Side-chain replacements in a nanobody against a NIPSNAP protein

The target was a NIPSNAP domain-containing protein from Tumebacillus.

Target sequence: MAVRGFFEYRIEDGKREDYIQLIAKLRAKRTQAGLENYSVSESIDQKNLVVETFLAPSMEEYRDVEAKLLKDPETVELLQTLDTYIVGGLARKRSGFLPN

Starting nanobody, numbered sequentially along the chain: ELQLVESGGGLVQAGGSLTVSCAASGRDFITYTMGWSRQAPGKERELVAGIDVFGKAKYADSVKGRFTISRDNAKNTLYLQMNSLKPEDTAMYYCAAGEGYGFRSLSDPDFAYWGQGTQVTVSG

Structure prediction before any mutation:
């Protein structure tokens, strides 16, 4: 079953320009690894709130993409840096998966 | 569909050491935040150690300095090295896994996958 995934989090005050540069690199990694229709949207009405969205052919294929990314040292470095840009770190990044 | 099987439990004397292991099925092991919980008879389950996808570990105060959690992503295996064991460490030890990246405290993880447990008994 195809899935639409999302991540939701808030960027720390003062980290917005750094985040923009970092997320562009992370987007390239995620797209190259197999996530489709990947986008990053900032909330219109809530300061620093970000939603990432993407499509995957299945939950299993999404997990395979994630496993591939976590084996790439450059991607791991980007994720660890992202942890410092998010309010509460990656532990506070919310995620969900919906039927597409 | 992640399956977890613990092993390595047993009887050990106070002050001794023991390592418990958790074998996980599937090549997706690297994507899970993992942990060890324990439950003694008549007590609530307690998360004693957790390790995130990046290999960062957190410990309950009751085991800090005595227990070490580690993961081997090539072998799909989670470990808990227990040193300086005390009778109050006697419990069924459960391997657990959850979605998401890491945590900042032991209260953060929401574990959805659990093993059947391995008994650790500390005498003396």
């Amino acid at each position: 079953m195809a899935v639409r995934g999302f991540f939701e989090y808030r960027i720390e005050d003062g980290k917005r320009e750094d985040y923009i540069q970092l997320i562009a690199k992370l987007r390239a990694k995620r797209t190259q690894a197999g996530l489709e229709n990947y986008s990053v949207s900032e909330s219109i009405d809530q300061k620093n709130l970000v939603v990432e969205t993407f499509l995957a052919p299945s939950m299993e294929e999404y997990r395979d993409v994630e496993a591939k990314l976590l084996k790439d040292p450059e991607t791991v470095e980007l994720l660890q840096t992202l942890d410092t840009y998010i309010v509460g770190g990656l532990a506070r990044k919310r995620s969900g998966f919906l039927p597409n | 569909e992640l399956q977890l099987v613990e092993s390595g439990g047993g009887l050990v004397q106070a002050g001794g050491s023991l390592t418990v292991s958790c074998a996980a099925s599937g090549r997706d092991f690297i994507t899970y935040t993992m942990g060890w919980s324990r439950q003694a008879p008549g007590k609530e389950r307690e998360l004693v150690a957790g390790i995130d996808v990046f290999g960062k570990a957190k410990y309950a105060d009751s085991v800090k300095g005595r227990f070490t959690i580690s993961r081997d992503n090539a072998k799909n295996t989670l470990y808990l090295q227990m040193n300086s064991l005390k009778p109050e460490d006697t419990a069924m030890y459960y391997c657990a896994a959850g979605e998401g990246y890491g945590f900042r405290s032991l209260s953060d993880p929401d574990f959805a996958y659990w093993g059947q447990g391995t008994q650790v008994t500390v005498s003396g």

All structures and outcomes here were computed rather than measured, and real binding may differ.

We began with F29I and Y32H in the binder's first binding loop, CDR1. F29 had no lasting contact with the target, and Y32 only grazed the target's R63. Binding after these replacements was predicted to be stronger, and this design became the baseline. Neither new residue added a contact. Nearby, the binder's D28 lost an unfavorable approach to the target's D64, but the binder's R27 traded a salt bridge with D64 for packing against the like-charged R63. These mixed changes did not explain the gain.

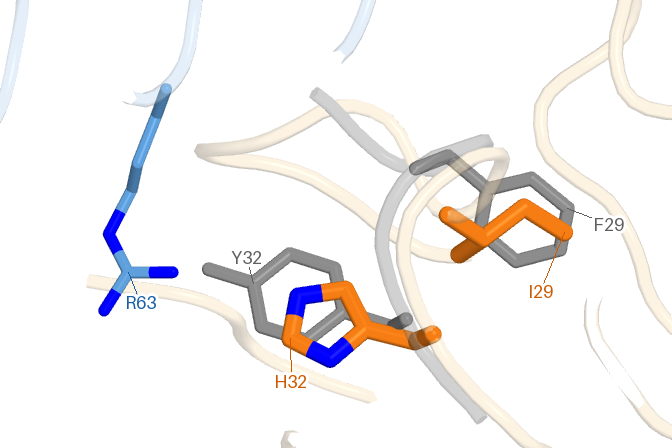
The binder's Y32H and F29I with target R63, showing old side chains in gray, new ones in orange and target residues in blue. The close-ups each come from a single predicted structure, whose polar contacts are dashed; some don't hold up in repeat predictions, and the text doesn't count them.

The next step combined T31E in CDR1 with F54V in CDR2. T31 had rested against the target's E66, A67 and L70, and F54 against its V76, L79, Q80 and L90. With these replacements, the complex was expected to form far less readily, so the baseline stayed. E31 made a salt bridge with the target's R63 but left E66 and L70, while V54 gained a backbone hydrogen bond to Q80 but missed V76. The new polar contacts probably could not repay the lost packing.

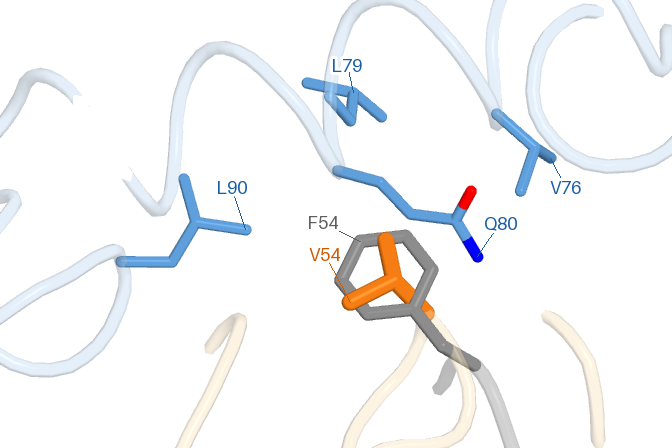
The binder's F54V beside target V76, L79, Q80 and L90.

Then came I30E in CDR1 and F103L in CDR3. I30 had lain against the target's helical residues A67, L70 and K71, while F103 only brushed its A91. With both in place, the binder appeared to underperform the baseline in the prediction, and neither was kept. E30 retained only K71, and L103 remained marginal. The likelier cost was putting a charge on a largely nonpolar patch, though the two replacements were not tested apart.

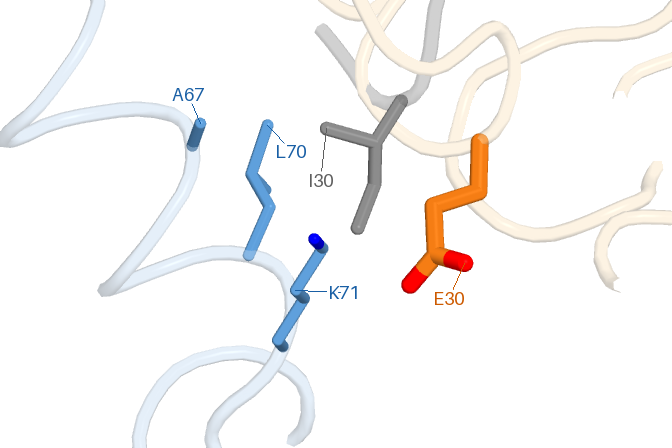
The binder's I30E with target A67, L70 and K71.

Within CDR3, we turned to Y101L and F103S. Y101 had hydrogen-bonded to the target's E66 and packed against E66, L70, L79 and L90, whereas F103 hardly reached its A91. Modelled binding after this step was weaker, and the baseline stood. L101 still met the target's E66 and L70 but lost the hydrogen bond, L79 and L90; S103 stayed at the fringe. Leucine lacks tyrosine's hydroxyl and reach, which may account for the decline.

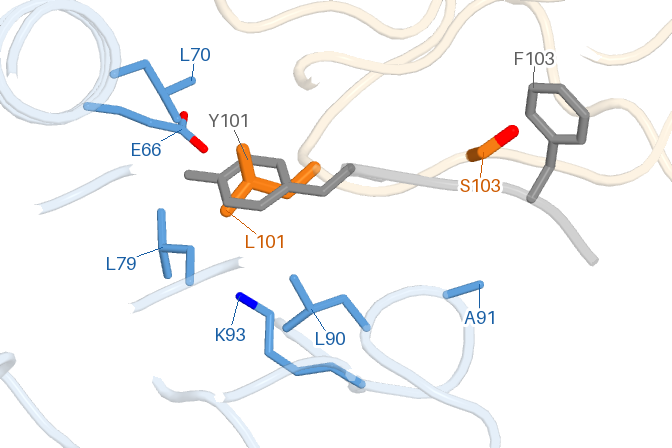
The binder's Y101L and F103S among target E66, L70, L79, L90, A91 and K93.

G100S and G102T replaced two CDR3 glycines. G100 had no regular partner, and G102 just skimmed the target's A91. The resulting complex was predicted to form more readily, and both replacements joined the baseline. T102 hydrogen-bonded to the backbone of A91, while S100 made no stable contact. The new bond, perhaps helped by a less flexible loop, seemed to outweigh the binder's Y101 drawing away from the target's L79 and L90.

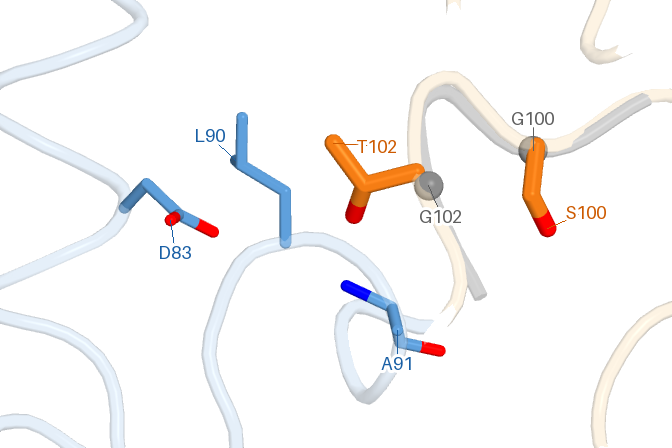
The binder's G102T and G100S with target D83, L90 and A91.

The following step paired D28E in CDR1 with R104L in CDR3. In the baseline, D28 only grazed the target's A67 and K71, and R104 its G88 and A91. With this pair in place, the binder was predicted to outbind the baseline, and it took over that role. E28 formed a salt bridge with the target's K71, and L104 settled against its A91 and R92. The binder's Y101 also regained the target's L79. Glutamate's extra carbon plausibly brought its charge within reach, while leucine could suit alanine and the nonpolar stem of arginine.

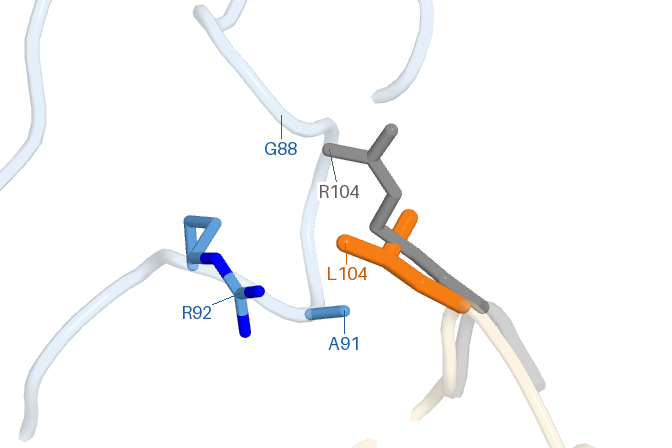
The binder's R104L next to target G88, A91 and R92.

Next were F54I in CDR2 and L104Y in CDR3. F54 had covered the target's V76, L79, Q80 and L90, and L104 its A91 and R92. Computed binding after these replacements was far weaker, and they were dropped. I54 met the target's L79, Q80 and D83 but lost V76 and L90, and Y104 made only glancing contacts. The whole binder shifted, breaking the bonds from its E99 and Y101 to the target's R63 and E66, respectively. A poorer local fit may thus have spread across the interface.

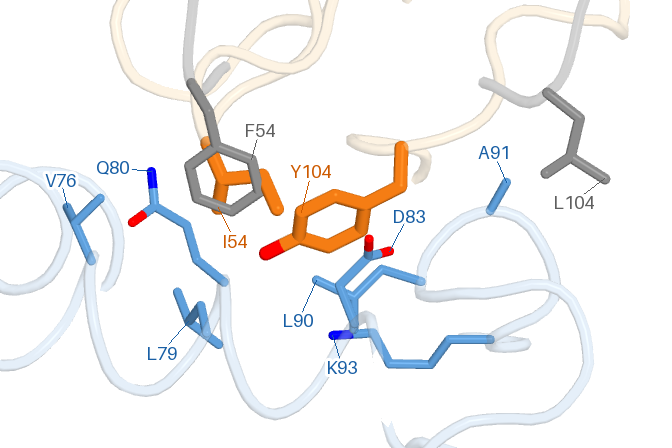
The binder's F54I and L104Y with target V76, L79, Q80, D83, L90, A91 and K93.

Y101V and Y113Q both fell in CDR3. Y101 had bonded to the target's E66 and leaned on its L70 and L79, while Y113 scarcely met its R63. After this step, the complex was expected to form much less readily, leaving the baseline unchanged. V101 merely brushed E66, Q113 had no lasting contact, and the binder's T102 lost its hydrogen bond to the target's A91. Valine was probably too short to fill the tyrosine's place.

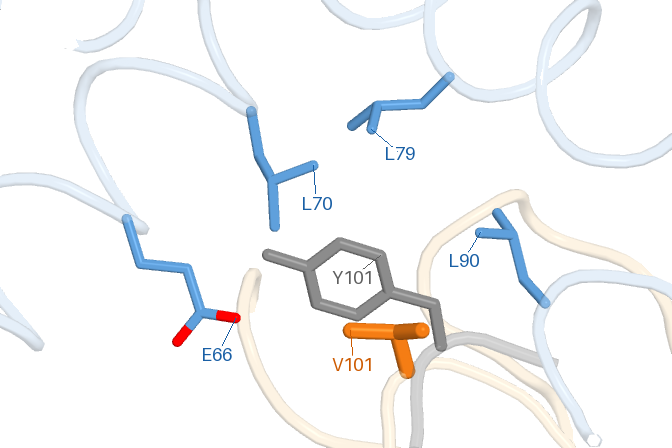
The binder's Y101V with target E66, L70, L79 and L90.

Another CDR3 step brought Y101I and F103W. Y101 had spanned the target's E66, L70 and L79, with F103 at the edge of its A91. With these in place, the modelled binder fell far short of the baseline and was set aside. I101 only grazed E66, and W103 gained nothing from its size. The binder's T102 lost its hydrogen bond, and its L104 left the target's R92. Hydrophobicity alone seemed insufficient at position 101.

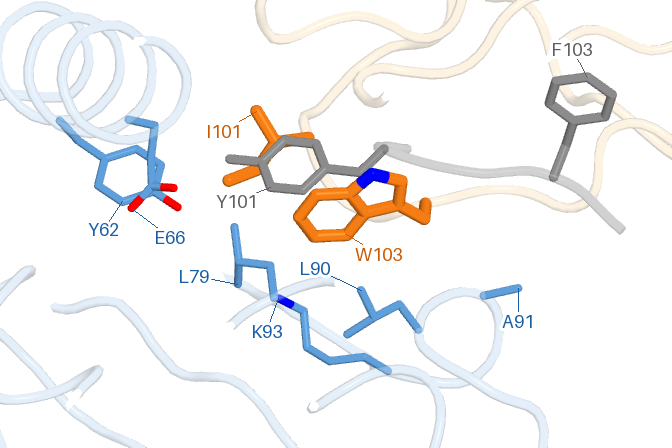
The binder's Y101I and F103W with target Y62, E66, L79, L90, A91 and K93, the old binder superimposed on the new pose.

We then came to I30L in CDR1 and Y101R in CDR3. I30 had touched the target's A67, L70 and K71, and Y101 its E66, L70 and L79. Binding afterward was predicted to be much weaker, so the baseline held. L30 preserved isoleucine's contacts. R101 made a salt bridge with E66 but gave up both leucines, and the binder's T102 again lost its hydrogen bond. This suggested that pairing charges could not substitute for the ring's packing.

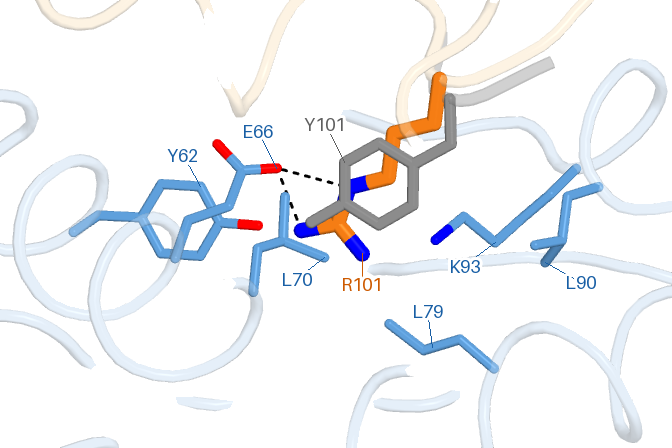
The binder's Y101R amid target Y62, E66, L70, L79, L90 and K93.

E28D in CDR1 arrived with T102V in CDR3. E28 had formed the salt bridge to the target's K71, and T102 the hydrogen bond to its A91 backbone. This complex was computed to form less readily, and neither replacement was retained. Both bonds disappeared, although V102 packed against the target's L90 and A91, and the binder's L104 lost the target's R92. Aspartate is shorter than glutamate, and valine has a methyl where threonine has a hydroxyl, so either could have contributed.

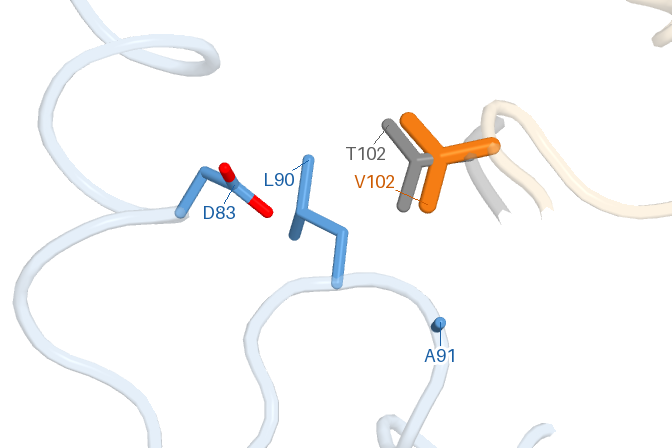
The binder's T102V near target D83, L90 and A91.

In CDR2, the next step made V53W and F54Y. V53 had lightly touched the target's L70, while F54 sat on its V76, L79, Q80 and L90. With both in place, the binder was predicted to trail the baseline by a wide margin and was discarded. W53 reached the target's L70, V76 and L79, but Y54 only skimmed Q80. The tryptophan may have crowded out its neighbor, or the added hydroxyl may have suited that nonpolar patch poorly.

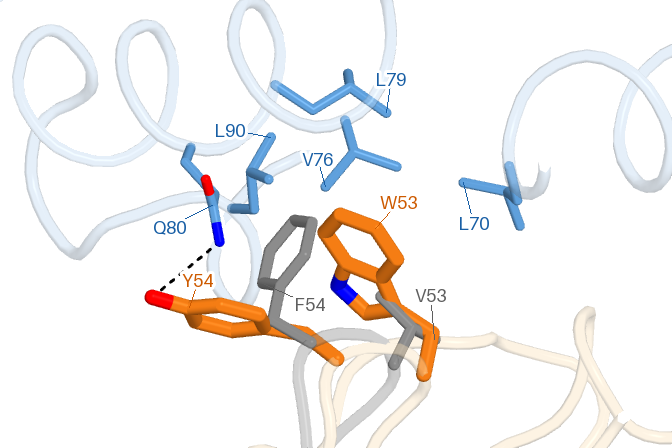
The binder's F54Y and V53W with target L70, V76, L79, Q80 and L90.

I30N in CDR1 was paired with Y113F in CDR3. I30 had covered the target's A67, L70 and K71, and Y113 had grazed its R63. Expected binding after this step was far weaker, and the baseline remained. N30 touched A67 and hydrogen-bonded to its backbone but lost L70 and K71, while F113 had no regular partner. The bond was probably a poor exchange for isoleucine's nonpolar surface.

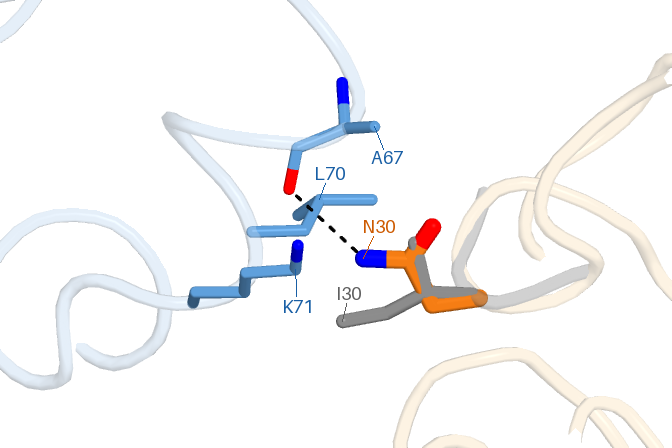
The binder's I30N beside target A67, L70 and K71.

The same positions then received I30Q and Y113I, again starting from I30 on the target's A67, L70 and K71 and Y113 near its R63. With these in place, the binder appeared in the model to greatly underperform the baseline, which was kept. Q30 held L70 and K71 and bonded to the L70 backbone but lost A67; I113 made no stable contact. A polar amide again seemed ill suited here, although losing Y113 could also have mattered both times.

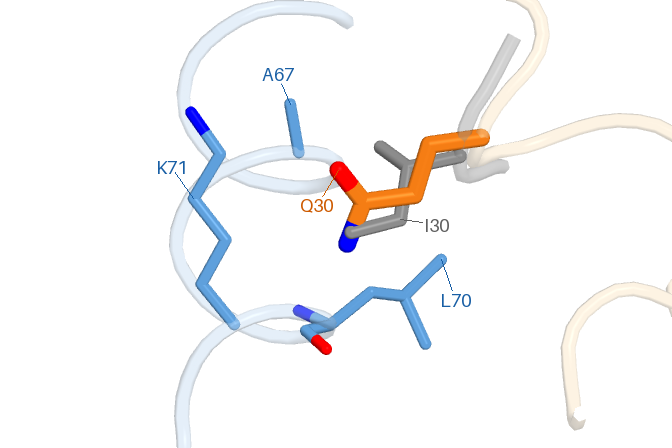
The binder's I30Q alongside target A67, L70 and K71.

Y101A and T102H changed adjacent CDR3 residues. Y101 had engaged the target's E66, L70 and L79, and T102 its A91 backbone. The altered complex was predicted to form far less readily, and the pair was not carried forward. A101 lay against the target's Y62 and F97 and made backbone hydrogen bonds to E66 and S95, while H102 only brushed S95. The binder's L104 lost both its partners. The loop had apparently rearranged without its former anchors.

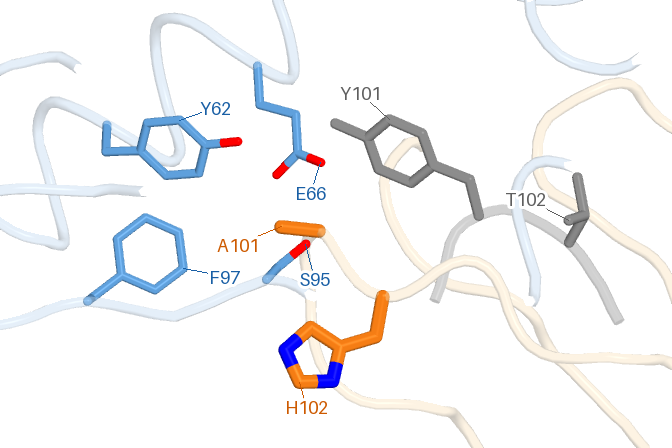
The binder's Y101A and T102H with target Y62, E66, S95 and F97, the old binder superimposed on the new pose.

We moved on to T31W in CDR1 and L104Q in CDR3. T31 had fitted against the target's E66, A67 and L70, and L104 against its A91 and R92. Modelled binding after these replacements was much weaker, so the baseline stood. W31 kept threonine's contacts and added the target's R63, while Q104 turned to bond with its G88 backbone. The binder's Y101 lost the target's L70. Crowding by tryptophan, the loss of leucine's packing, or both could have been responsible.

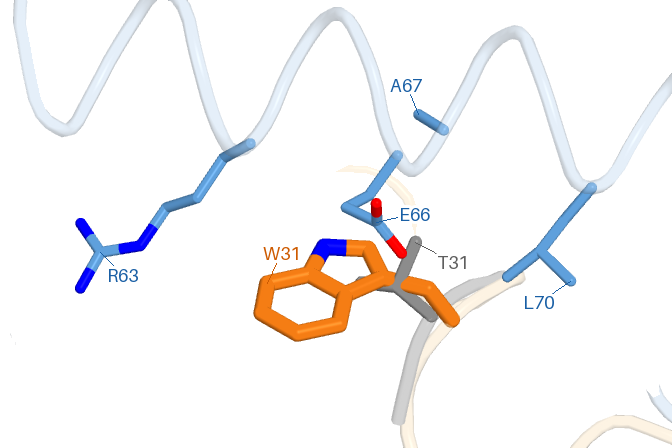
The binder's T31W with target R63, E66, A67 and L70.

Another step combined I30T in CDR1 with F103V in CDR3. I30 had rested on the target's A67, L70 and K71, and F103 had just reached its A91. The complex was expected to form much less readily, and the baseline was retained. The binder could not be placed reliably on the target, so no new contacts could be trusted to explain the result.

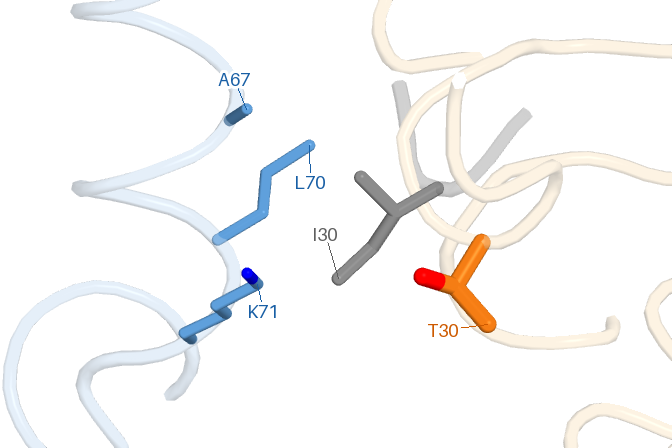
The binder's I30T with target A67, L70 and K71.

The best design overall came from the sixth step and carried D28E, F29I, Y32H, G100S, G102T and R104L. It was predicted to bind far better than the starting nanobody, with a confidently modelled interface.

Final sequence: ELQLVESGGGLVQAGGSLTVSCAASGREIITHTMGWSRQAPGKERELVAGIDVFGKAKYADSVKGRFTISRDNAKNTLYLQMNSLKPEDTAMYYCAAGESYTFLSLSDPDFAYWGQGTQVTVSG

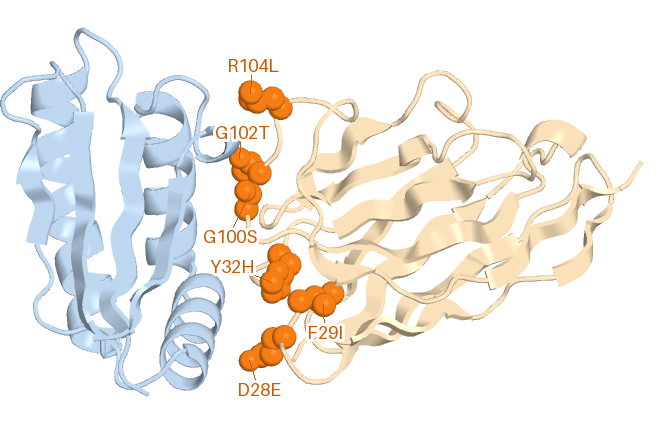
The whole final complex, with the target in pale blue, the binder in pale orange and side chains that differ from the start as orange spheres.

So what did this target want from a binder? Because replacements came in pairs, the lessons for single positions remained inferences. On this mostly helical surface, the predictions favored a nonpolar center: isoleucine at binder position 30 against the target's A67, L70 and K71, a compact threonine at 31, and phenylalanine at 54 over the target's V76, L79, Q80 and L90. At binder position 101 they favored tyrosine, which could both hydrogen-bond to the target's E66 and cover its L70 and L79.

Around that center, they favored threonine at binder position 102 to bond with the target's A91 backbone, leucine at 104 against its A91 and R92, and glutamates at 28 and 99 to pair with its K71 and R63. The binder changes they argued against were polar or charged residues at 30, bulk or charge at 31, tryptophan at 53, and every tested departure from F54, Y101, T102 or L104. Above all, the predictions favored adding hydrogen bonds and salt bridges at the margins while keeping the central nonpolar and aromatic side chains.